# Side-chain swaps in a minibinder against a bacterial DUF4160 protein

The binder covers a patch of a bacterial DUF4160 domain-containing protein made up of an exposed, largely hydrophobic strand, the loops on either side of it and the start of a helix. Nothing here comes from a binding experiment: both the structures and the outcomes are computed.

Target sequence: MPTVAIINGIRVEFYFDEDPPPHFHARYAEFIAQIEIERLVIVKGSLPNPQLRMVQEWASSRREQLRAAWEACASGSNPGRIP

Starting binder, 94 residues: SEEFERIMKDPDYRGRYNNAVVPLEKAIDSPDADAKAEAAAERIVLIAYNAKSAEEAKAKLREILKELGLEDNEEAFDVLAYVIELIVEPARNR

The predicted pose of the binder on its target:
């Protein structure tokens, strides 16, 4: 499961061969959440509010890169890092 | 409430609750925005959990937003309506 970014201790990961809708995993301490890319809402799991806010802010200008990472993982390719 | 506390034992509902708190806290312009956002998010989760349809719950969401002075905030409505849909889909399959 490739890590595409680390944001103030929050690990942003993509898993291979996952079901739609397009989403990523945000991991922080014992928390893990699946966040769908289009609206940037948690669809499974949880994060504390400050970490959710940070991930949403970071992701809001990077939707195209996040969609590309989803597509790369759907085709079995490593998505690389998202700056 | 007892019902809300039971629902919050499921981490997926905790995540959905937080999906509601964050945009409300950002949108409410008052010194007690966090307390108001938390109370409104609880109401929204309960309305969606108990609703027969997403449209019923969204109509009640409009009323909650009006109470908060957010009736014209379409961005807040759009996010919260999606949270409602995430909750109602499992309820409709019962």
């Amino acid at each position: 499961m490739p890590t595409v970014a680390i944001i103030n201790g929050i690990r942003v990961e993509f898993y291979f061969d996952e079901d739609p809708p397009p989403h990523f995993h945000a991991r922080y301490a014992e928390f893990i959440a699946q966040i769908e890319i289009e609206r940037l809402v948690i669809v499974k799991g949880s994060l504390p509010n400050p970490q959710l806010r940070m991930v949403q802010e970071w992701a809001s200008s990077r939707r195209e890169q996040l969609r590309a990472a989803w597509e790369a993982c759907a085709s079995g390719s490593n998505p690389g890092r998202i700056p | 409430s007892e019902e809300f506390e039971r629902i919050m034992k499921d981490p997926d509902y905790r995540g959905r609750y937080n999906n509601a708190v964050v945009p409300l806290e950002k949108a409410i312009d008052s010194p007690d925005a966090d307390a108001k956002a938390e109370a409104a998010a609880e109401r929204i989760v309960l309305i969606a959990y108990n609703a027969k349809s997403a449209e019923e719950a969204k109509a009640k969401l409009r009323e909650i937003l009006k109470e908060l002075g957010l009736e014209d905030n379409e961005e807040a409505f759009d996010v919260l309506a999606y949270v409602i849909e995430l909750i109602v889909e499992p309820a409709r399959n019962r």

Binder helix 2 supplies the hydrogen bonds. Its Asp12, Asn18 and Asn19 bond to the backbone of target Gly45, Leu47 and Ile42, respectively. Further along, Val22 rests on target Asn49 and Arg53, and Glu25 forms a salt bridge with that arginine. From binder helix 5, Tyr82 lies across target Glu36, Arg39 and Val41, while Leu86 meets target Val43.

Every swap is in the binder, and each variant is built on and compared with the running best.

## Gly15Asp and Asn19Arg

This pair is predicted to diminish binding. In helix 2, Gly15 grazes target Ile42, Gly45 and Ser46, while Asn19 sits against target Val41 and Ile42. The variant cannot be placed reliably on the target. Crowding or loss of the asparagine's backbone hydrogen bond could be responsible.

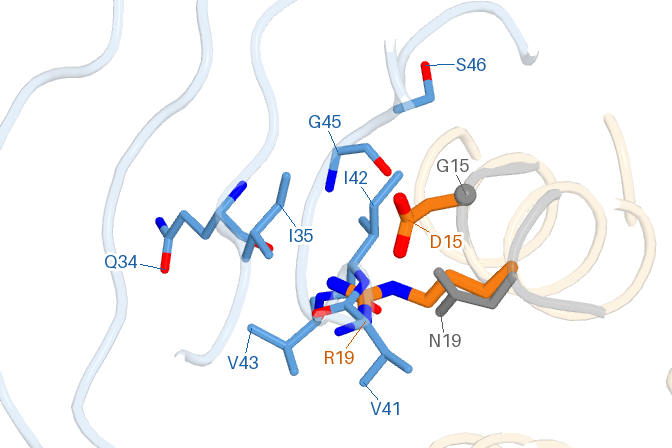
Gly15Asp and Asn19Arg laid onto the earlier pose near target Val41, Ile42, Gly45 and Ser46, with old side chains gray, new ones orange and target residues blue. Dashes in these pictures mark polar contacts in a single prediction; only those that persist from model to model count as bonds in the text.

## Val22Met and Tyr82Lys

The variant ranks lower, and its docking is uncertain. Methionine replaces a compact valine against the target helix, while lysine removes an aromatic ring and brings positive charge toward target Arg39. Either could be the trouble.

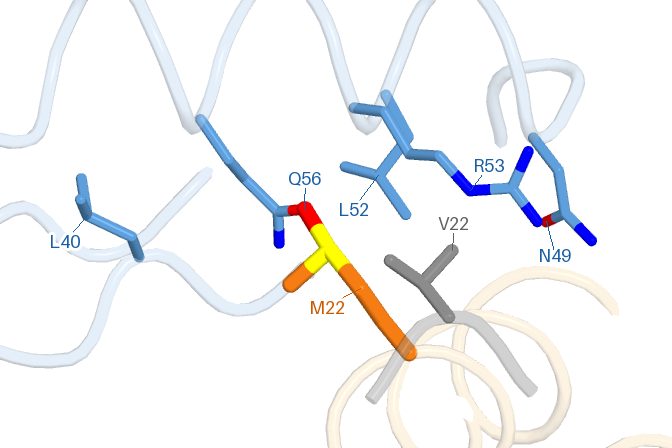
Val22Met with target Asn49, Leu52, Arg53 and Gln56.

## Glu42Asp

The ranking is essentially unchanged. This helix 3 position keeps its charge and has no lasting target contact with either side chain. Elsewhere, binder Arg14 settles against target Ser46 and binder Asn18 loses its packing on target Asn49. The starting design remains the running best.

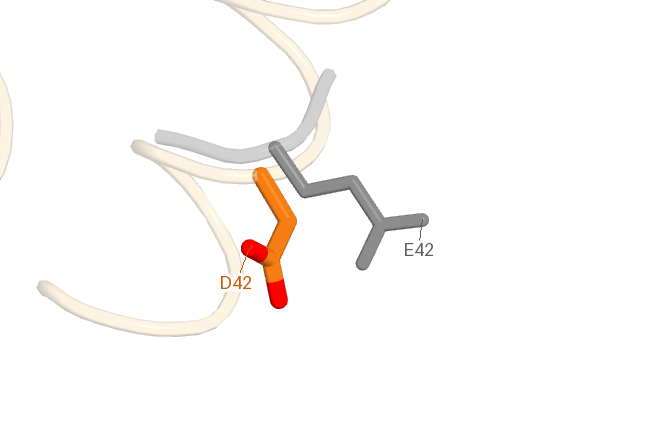
Glu42Asp, with no target residue near enough to draw.

## Leu86Ile

Isoleucine here is predicted to diminish binding. Leu86 leans on target Val43, and its isomer yields no dependable binding mode. Isoleucine branches closer to the backbone, so shape probably matters as well as hydrophobicity.

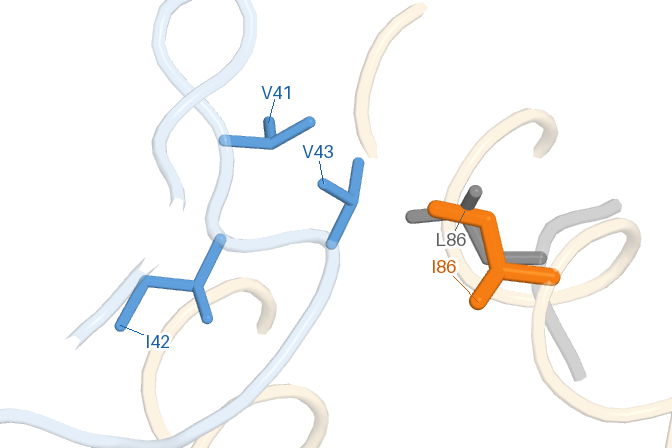
Leu86Ile beside target Val41, Ile42 and Val43.

## Gly15Asn and Leu86Ile

Together these rank lower, again without a well-defined complex. Asparagine adds bulk where glycine skims the target loop, but Leu86Ile already ranks lower alone, so little can be concluded about Asn15.

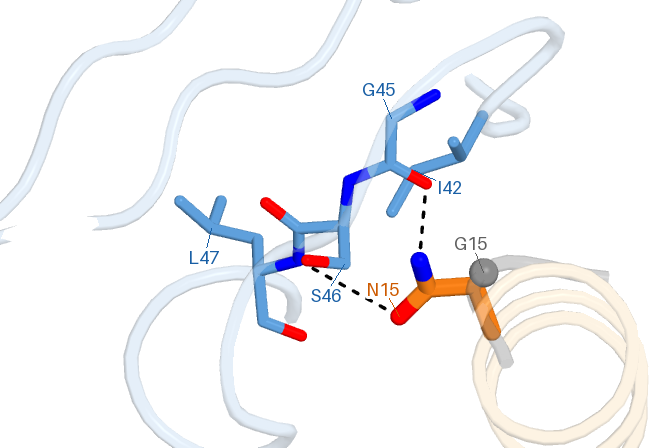
Gly15Asn near target Ile42, Gly45, Ser46 and Leu47.

## Leu86Phe

Predicted binding diminishes with phenylalanine. The leucine contact with target Val43 gives way to an uncertain pose. Since neither a rigid ring nor an isomer substitutes, this spot seems to favor leucine's particular shape.

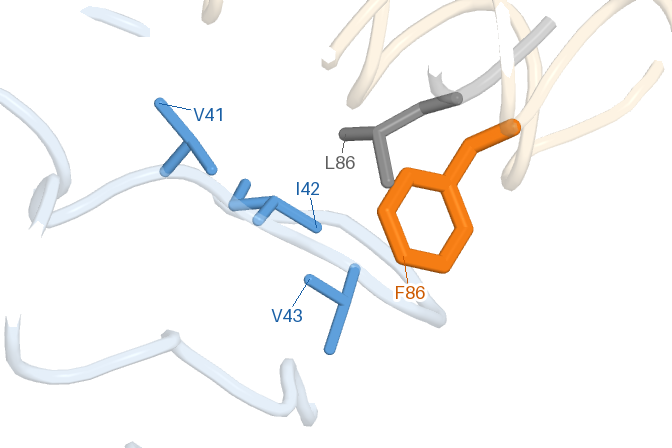
Leu86Phe alongside target Val41, Ile42 and Val43.

## Pro90Arg

This swap is predicted to boost binding greatly, and it enters the running best. Neither residue makes a steady target contact, so the contacts do not explain the gain. Proline lacks the backbone NH that helices use for hydrogen bonding, and removing it may steady helix 5, which carries Tyr82 and Leu86.

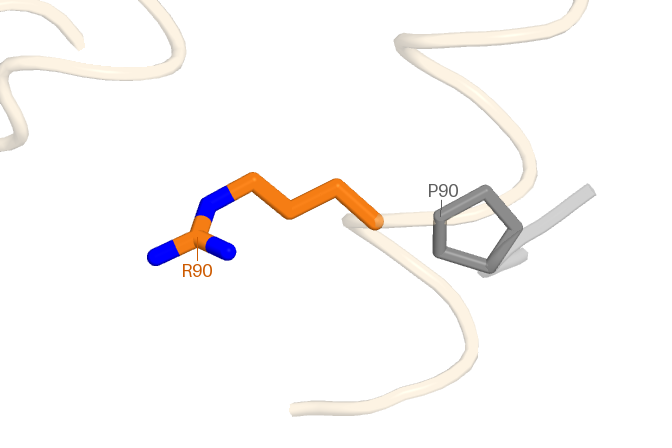
Pro90Arg, with no target residue within drawing range.

## Asn19Phe

The design ranks far lower and has no convincing placement. Although target Val41 and Ile42 are hydrophobic, Asn19 also hydrogen-bonds to the backbone of Ile42, which a phenyl ring cannot do. The position likely needs a small amide, consistent with the earlier variant containing Arg19.

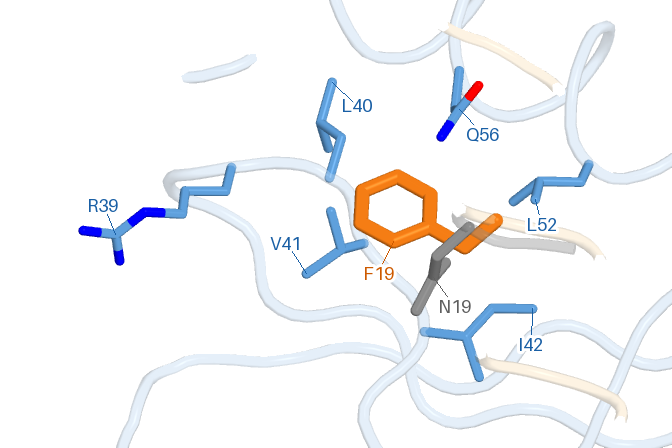
Asn19Phe laid onto the earlier pose, with target Arg39, Val41, Ile42 and Leu52.

## Gly15Trp and Tyr82Arg

A large drop in predicted binding follows, and the pose becomes unreliable. Tryptophan fills the space beside the target loop, while arginine replaces the ring next to target Arg39. Crowding and charge repulsion are both plausible, and this pair cannot separate them.

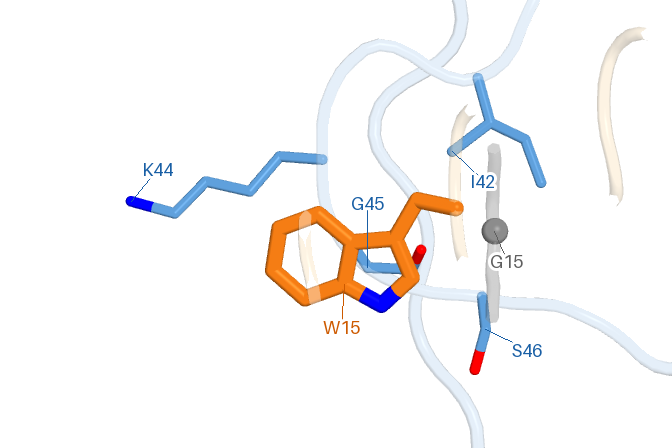
Gly15Trp near target Ile42, Lys44, Gly45 and Ser46.

## Pro11Asp and Arg14Pro

These rank much lower. The contacts hardly change: position 11 still brushes target Gly45 but no longer Ser46, and position 14 still brushes target Ser46. Moving a proline deeper into helix 2 may distort the segment holding Asp12 and Asn18, though neither swap is tested alone.

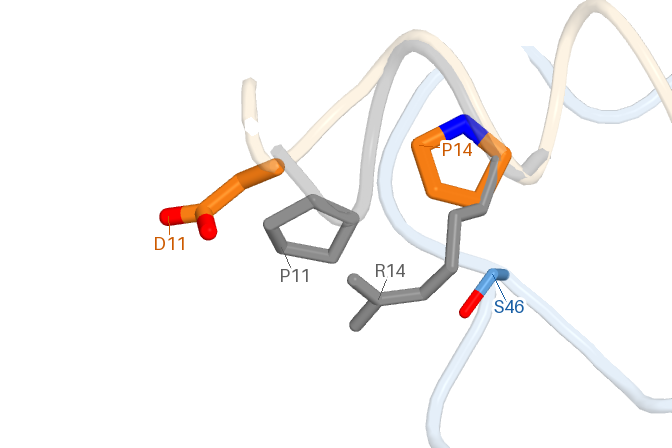
Pro11Asp and Arg14Pro with target Ser46.

## Asp12His and Glu25Ser

Binding is predicted to diminish sharply, with no settled position for the binder. Asp12 lies against target Lys44 and bonds to the Gly45 backbone, while Glu25 pairs with target Arg53. Both acids face basic residues, so lost charge complementarity is a reasonable suspect.

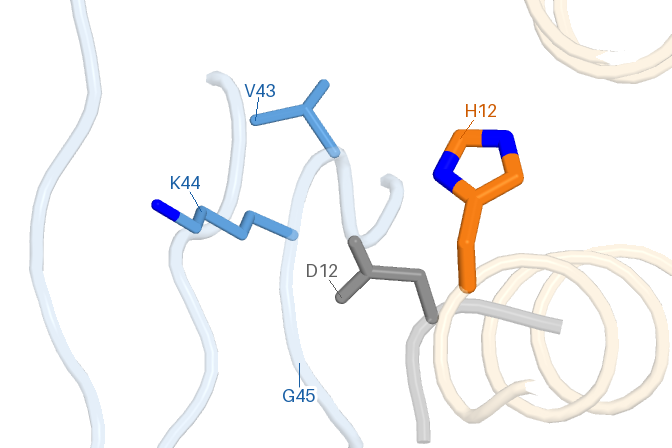
Asp12His beside target Val43, Lys44 and Gly45.

## Glu25Gly and Tyr82Met

This combination ranks far lower and docks ambiguously. Glycine removes the salt bridge to target Arg53 and tends to loosen helices. Methionine stays hydrophobic but lacks tyrosine's flat face and hydroxyl. Their shares of the loss are unknown.

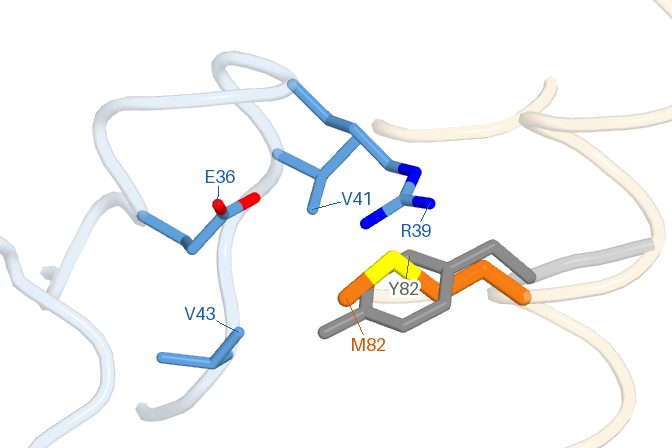
Tyr82Met with target Glu36, Arg39, Val41 and Val43.

## Gly15Trp

Alone, tryptophan is predicted to diminish binding severely, leaving no trustworthy pose. Glycine's light touch on target Ile42, Gly45 and Ser46 probably reflects a tight approach with little room for a side chain. That fits the Asp15 and Asn15 variants, and means the earlier Trp15 pair says little about Arg82.

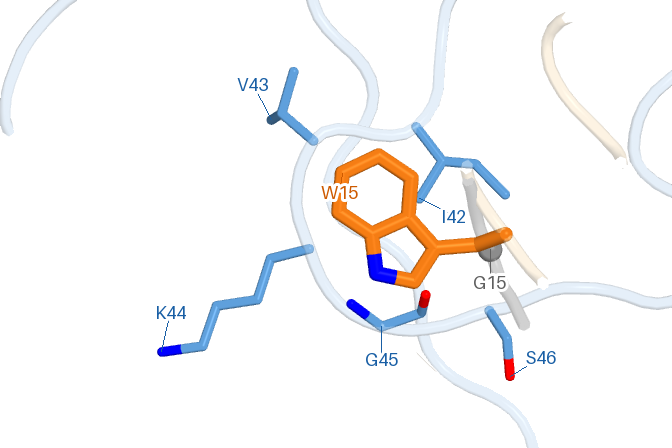
Gly15Trp against target residues Ile42 through Ser46.

## Arg16Leu and Val79Ile

The pair ranks higher, and both swaps are carried forward. In the running best, Arg16 of helix 2 hydrogen-bonds to the backbone of target Val43, whereas Leu16 only grazes target Ile42. Position 79 in helix 5 lightly touches target Val41 before and after. The contacts offer no clear explanation, although added hydrophobic bulk may suit this strand.

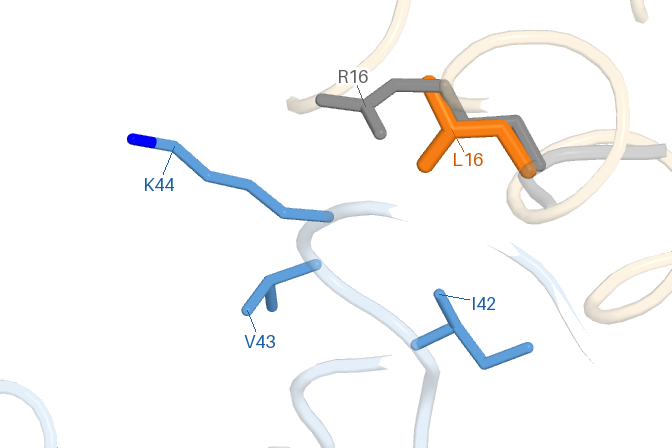
Arg16Leu near target Ile42, Val43 and Lys44.

## Pro23Phe and Asp34Lys

A large boost in binding is predicted, making this the running best. Neither position, in helices 2 and 3 respectively, has a steady target contact before or after, but helix 5 engages differently. Its Asp78 gains a salt bridge to target Arg39, Ile79 packs against that arginine, and Leu86 regains firm contact with target Val43. Binder Tyr82 loses a hydrogen bond to target Glu36.

The effect looks indirect. Removing a helical proline could reseat the binder, but the charge reversal at 34 may also contribute.

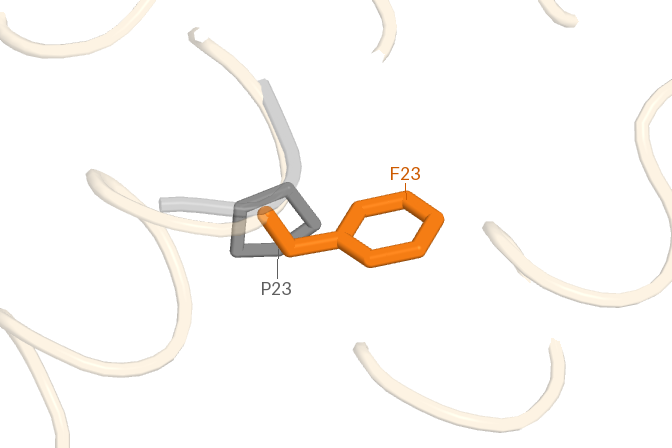
Pro23Phe, with no target residue close enough to show.

## Glu25Phe and Ile79Met

This variant ranks lower. Phe25 gives up the salt bridge to target Arg53, and Met79 keeps target Val41 but lets go of Arg39. Binder Asp78 also loses its salt bridge, and Asn18 its packing on target Asn49.

New contacts form from binder Val21 to target Asn49, Val83 to target Val41 and Tyr82 to target Glu36, the last a hydrogen bond. They apparently do not make up for the losses at the target's arginines.

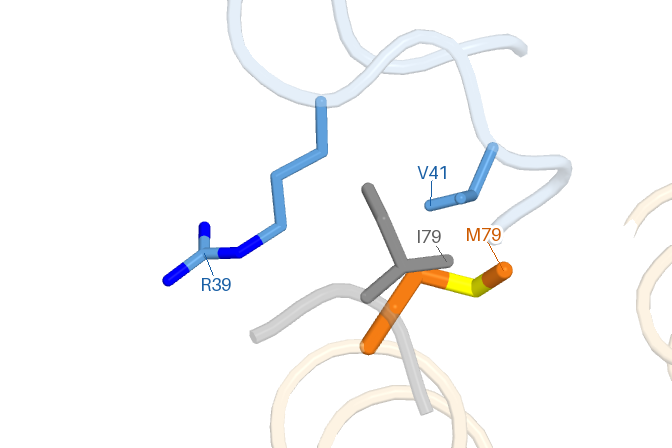
Ile79Met with target Arg39 and Val41.

## Leu16Ala and Tyr82Gln

Predicted binding diminishes steeply. Ala16 no longer reaches target Ile42. Gln82 hydrogen-bonds to target Glu36 but loses tyrosine's packing across Glu36, Arg39, Val41 and Val43. Binder Asp78 and Ile79 lose their target contacts too. The ring may brace this whole patch, though Ala16 could share the blame.

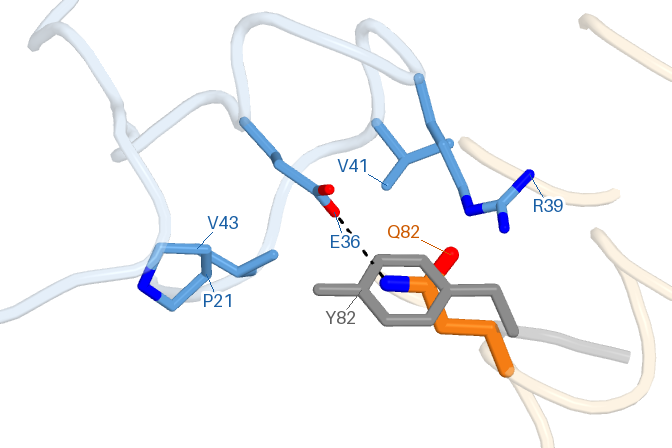
Tyr82Gln among target Glu36, Arg39, Val41 and Val43.

## Arg14Met

The design ranks about level with the running best. Methionine rests more firmly on target Ser46 than arginine does, but this peripheral contact seems to add little, and the swap is not kept.

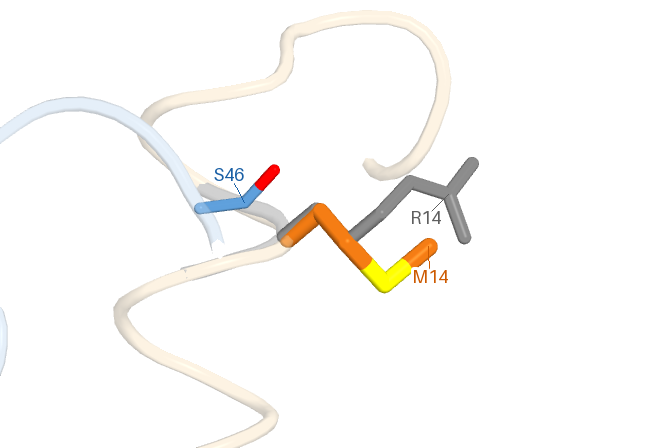
Arg14Met next to target Ser46.

## What this target wants from a binder

The best design overall carries Arg16Leu, Pro23Phe, Asp34Lys, Val79Ile and Pro90Arg. It ranks far higher than the start, with a confidently predicted interface.

Final binder: SEEFERIMKDPDYRGLYNNAVVFLEKAIDSPDAKAKAEAAAERIVLIAYNAKSAEEAKAKLREILKELGLEDNEEAFDILAYVIELIVERARNR

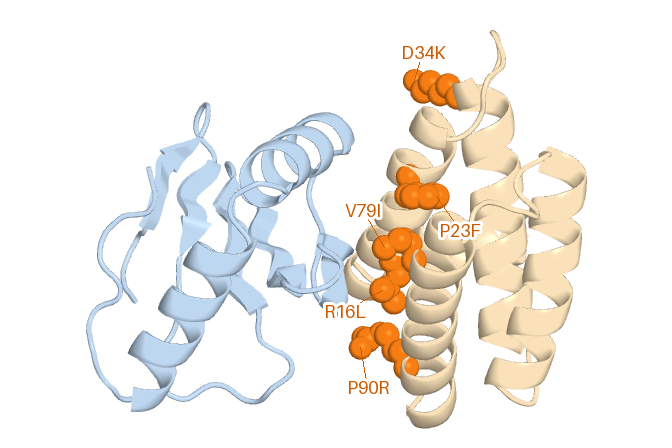
The final complex, with the target pale blue, the binder pale orange and side chains that differ from the start as orange spheres.

The predictions favor small polar side chains at binder Asp12, Asn18 and Asn19 to meet the target's exposed backbone, with glycine at 15 allowing a close approach. They favor hydrophobic cover from Ile79, Tyr82 and Leu86 over target Val41 and Val43, and from Val22 on the target helix. Acids at 25 and 78 complement target Arg53 and Arg39. Support is most direct for Gly15, Asn19 and Leu86, where single swaps rank lower. The rest is inferred from paired swaps or contacts alone.

The changes to avoid are bulk at 15 or 19, isoleucine or phenylalanine at 86 and, more tentatively, loss of the ring at 82 or of the interface acids. Helical prolines also deserve scrutiny: both large predicted gains come from variants that remove one at a position with no steady target contact.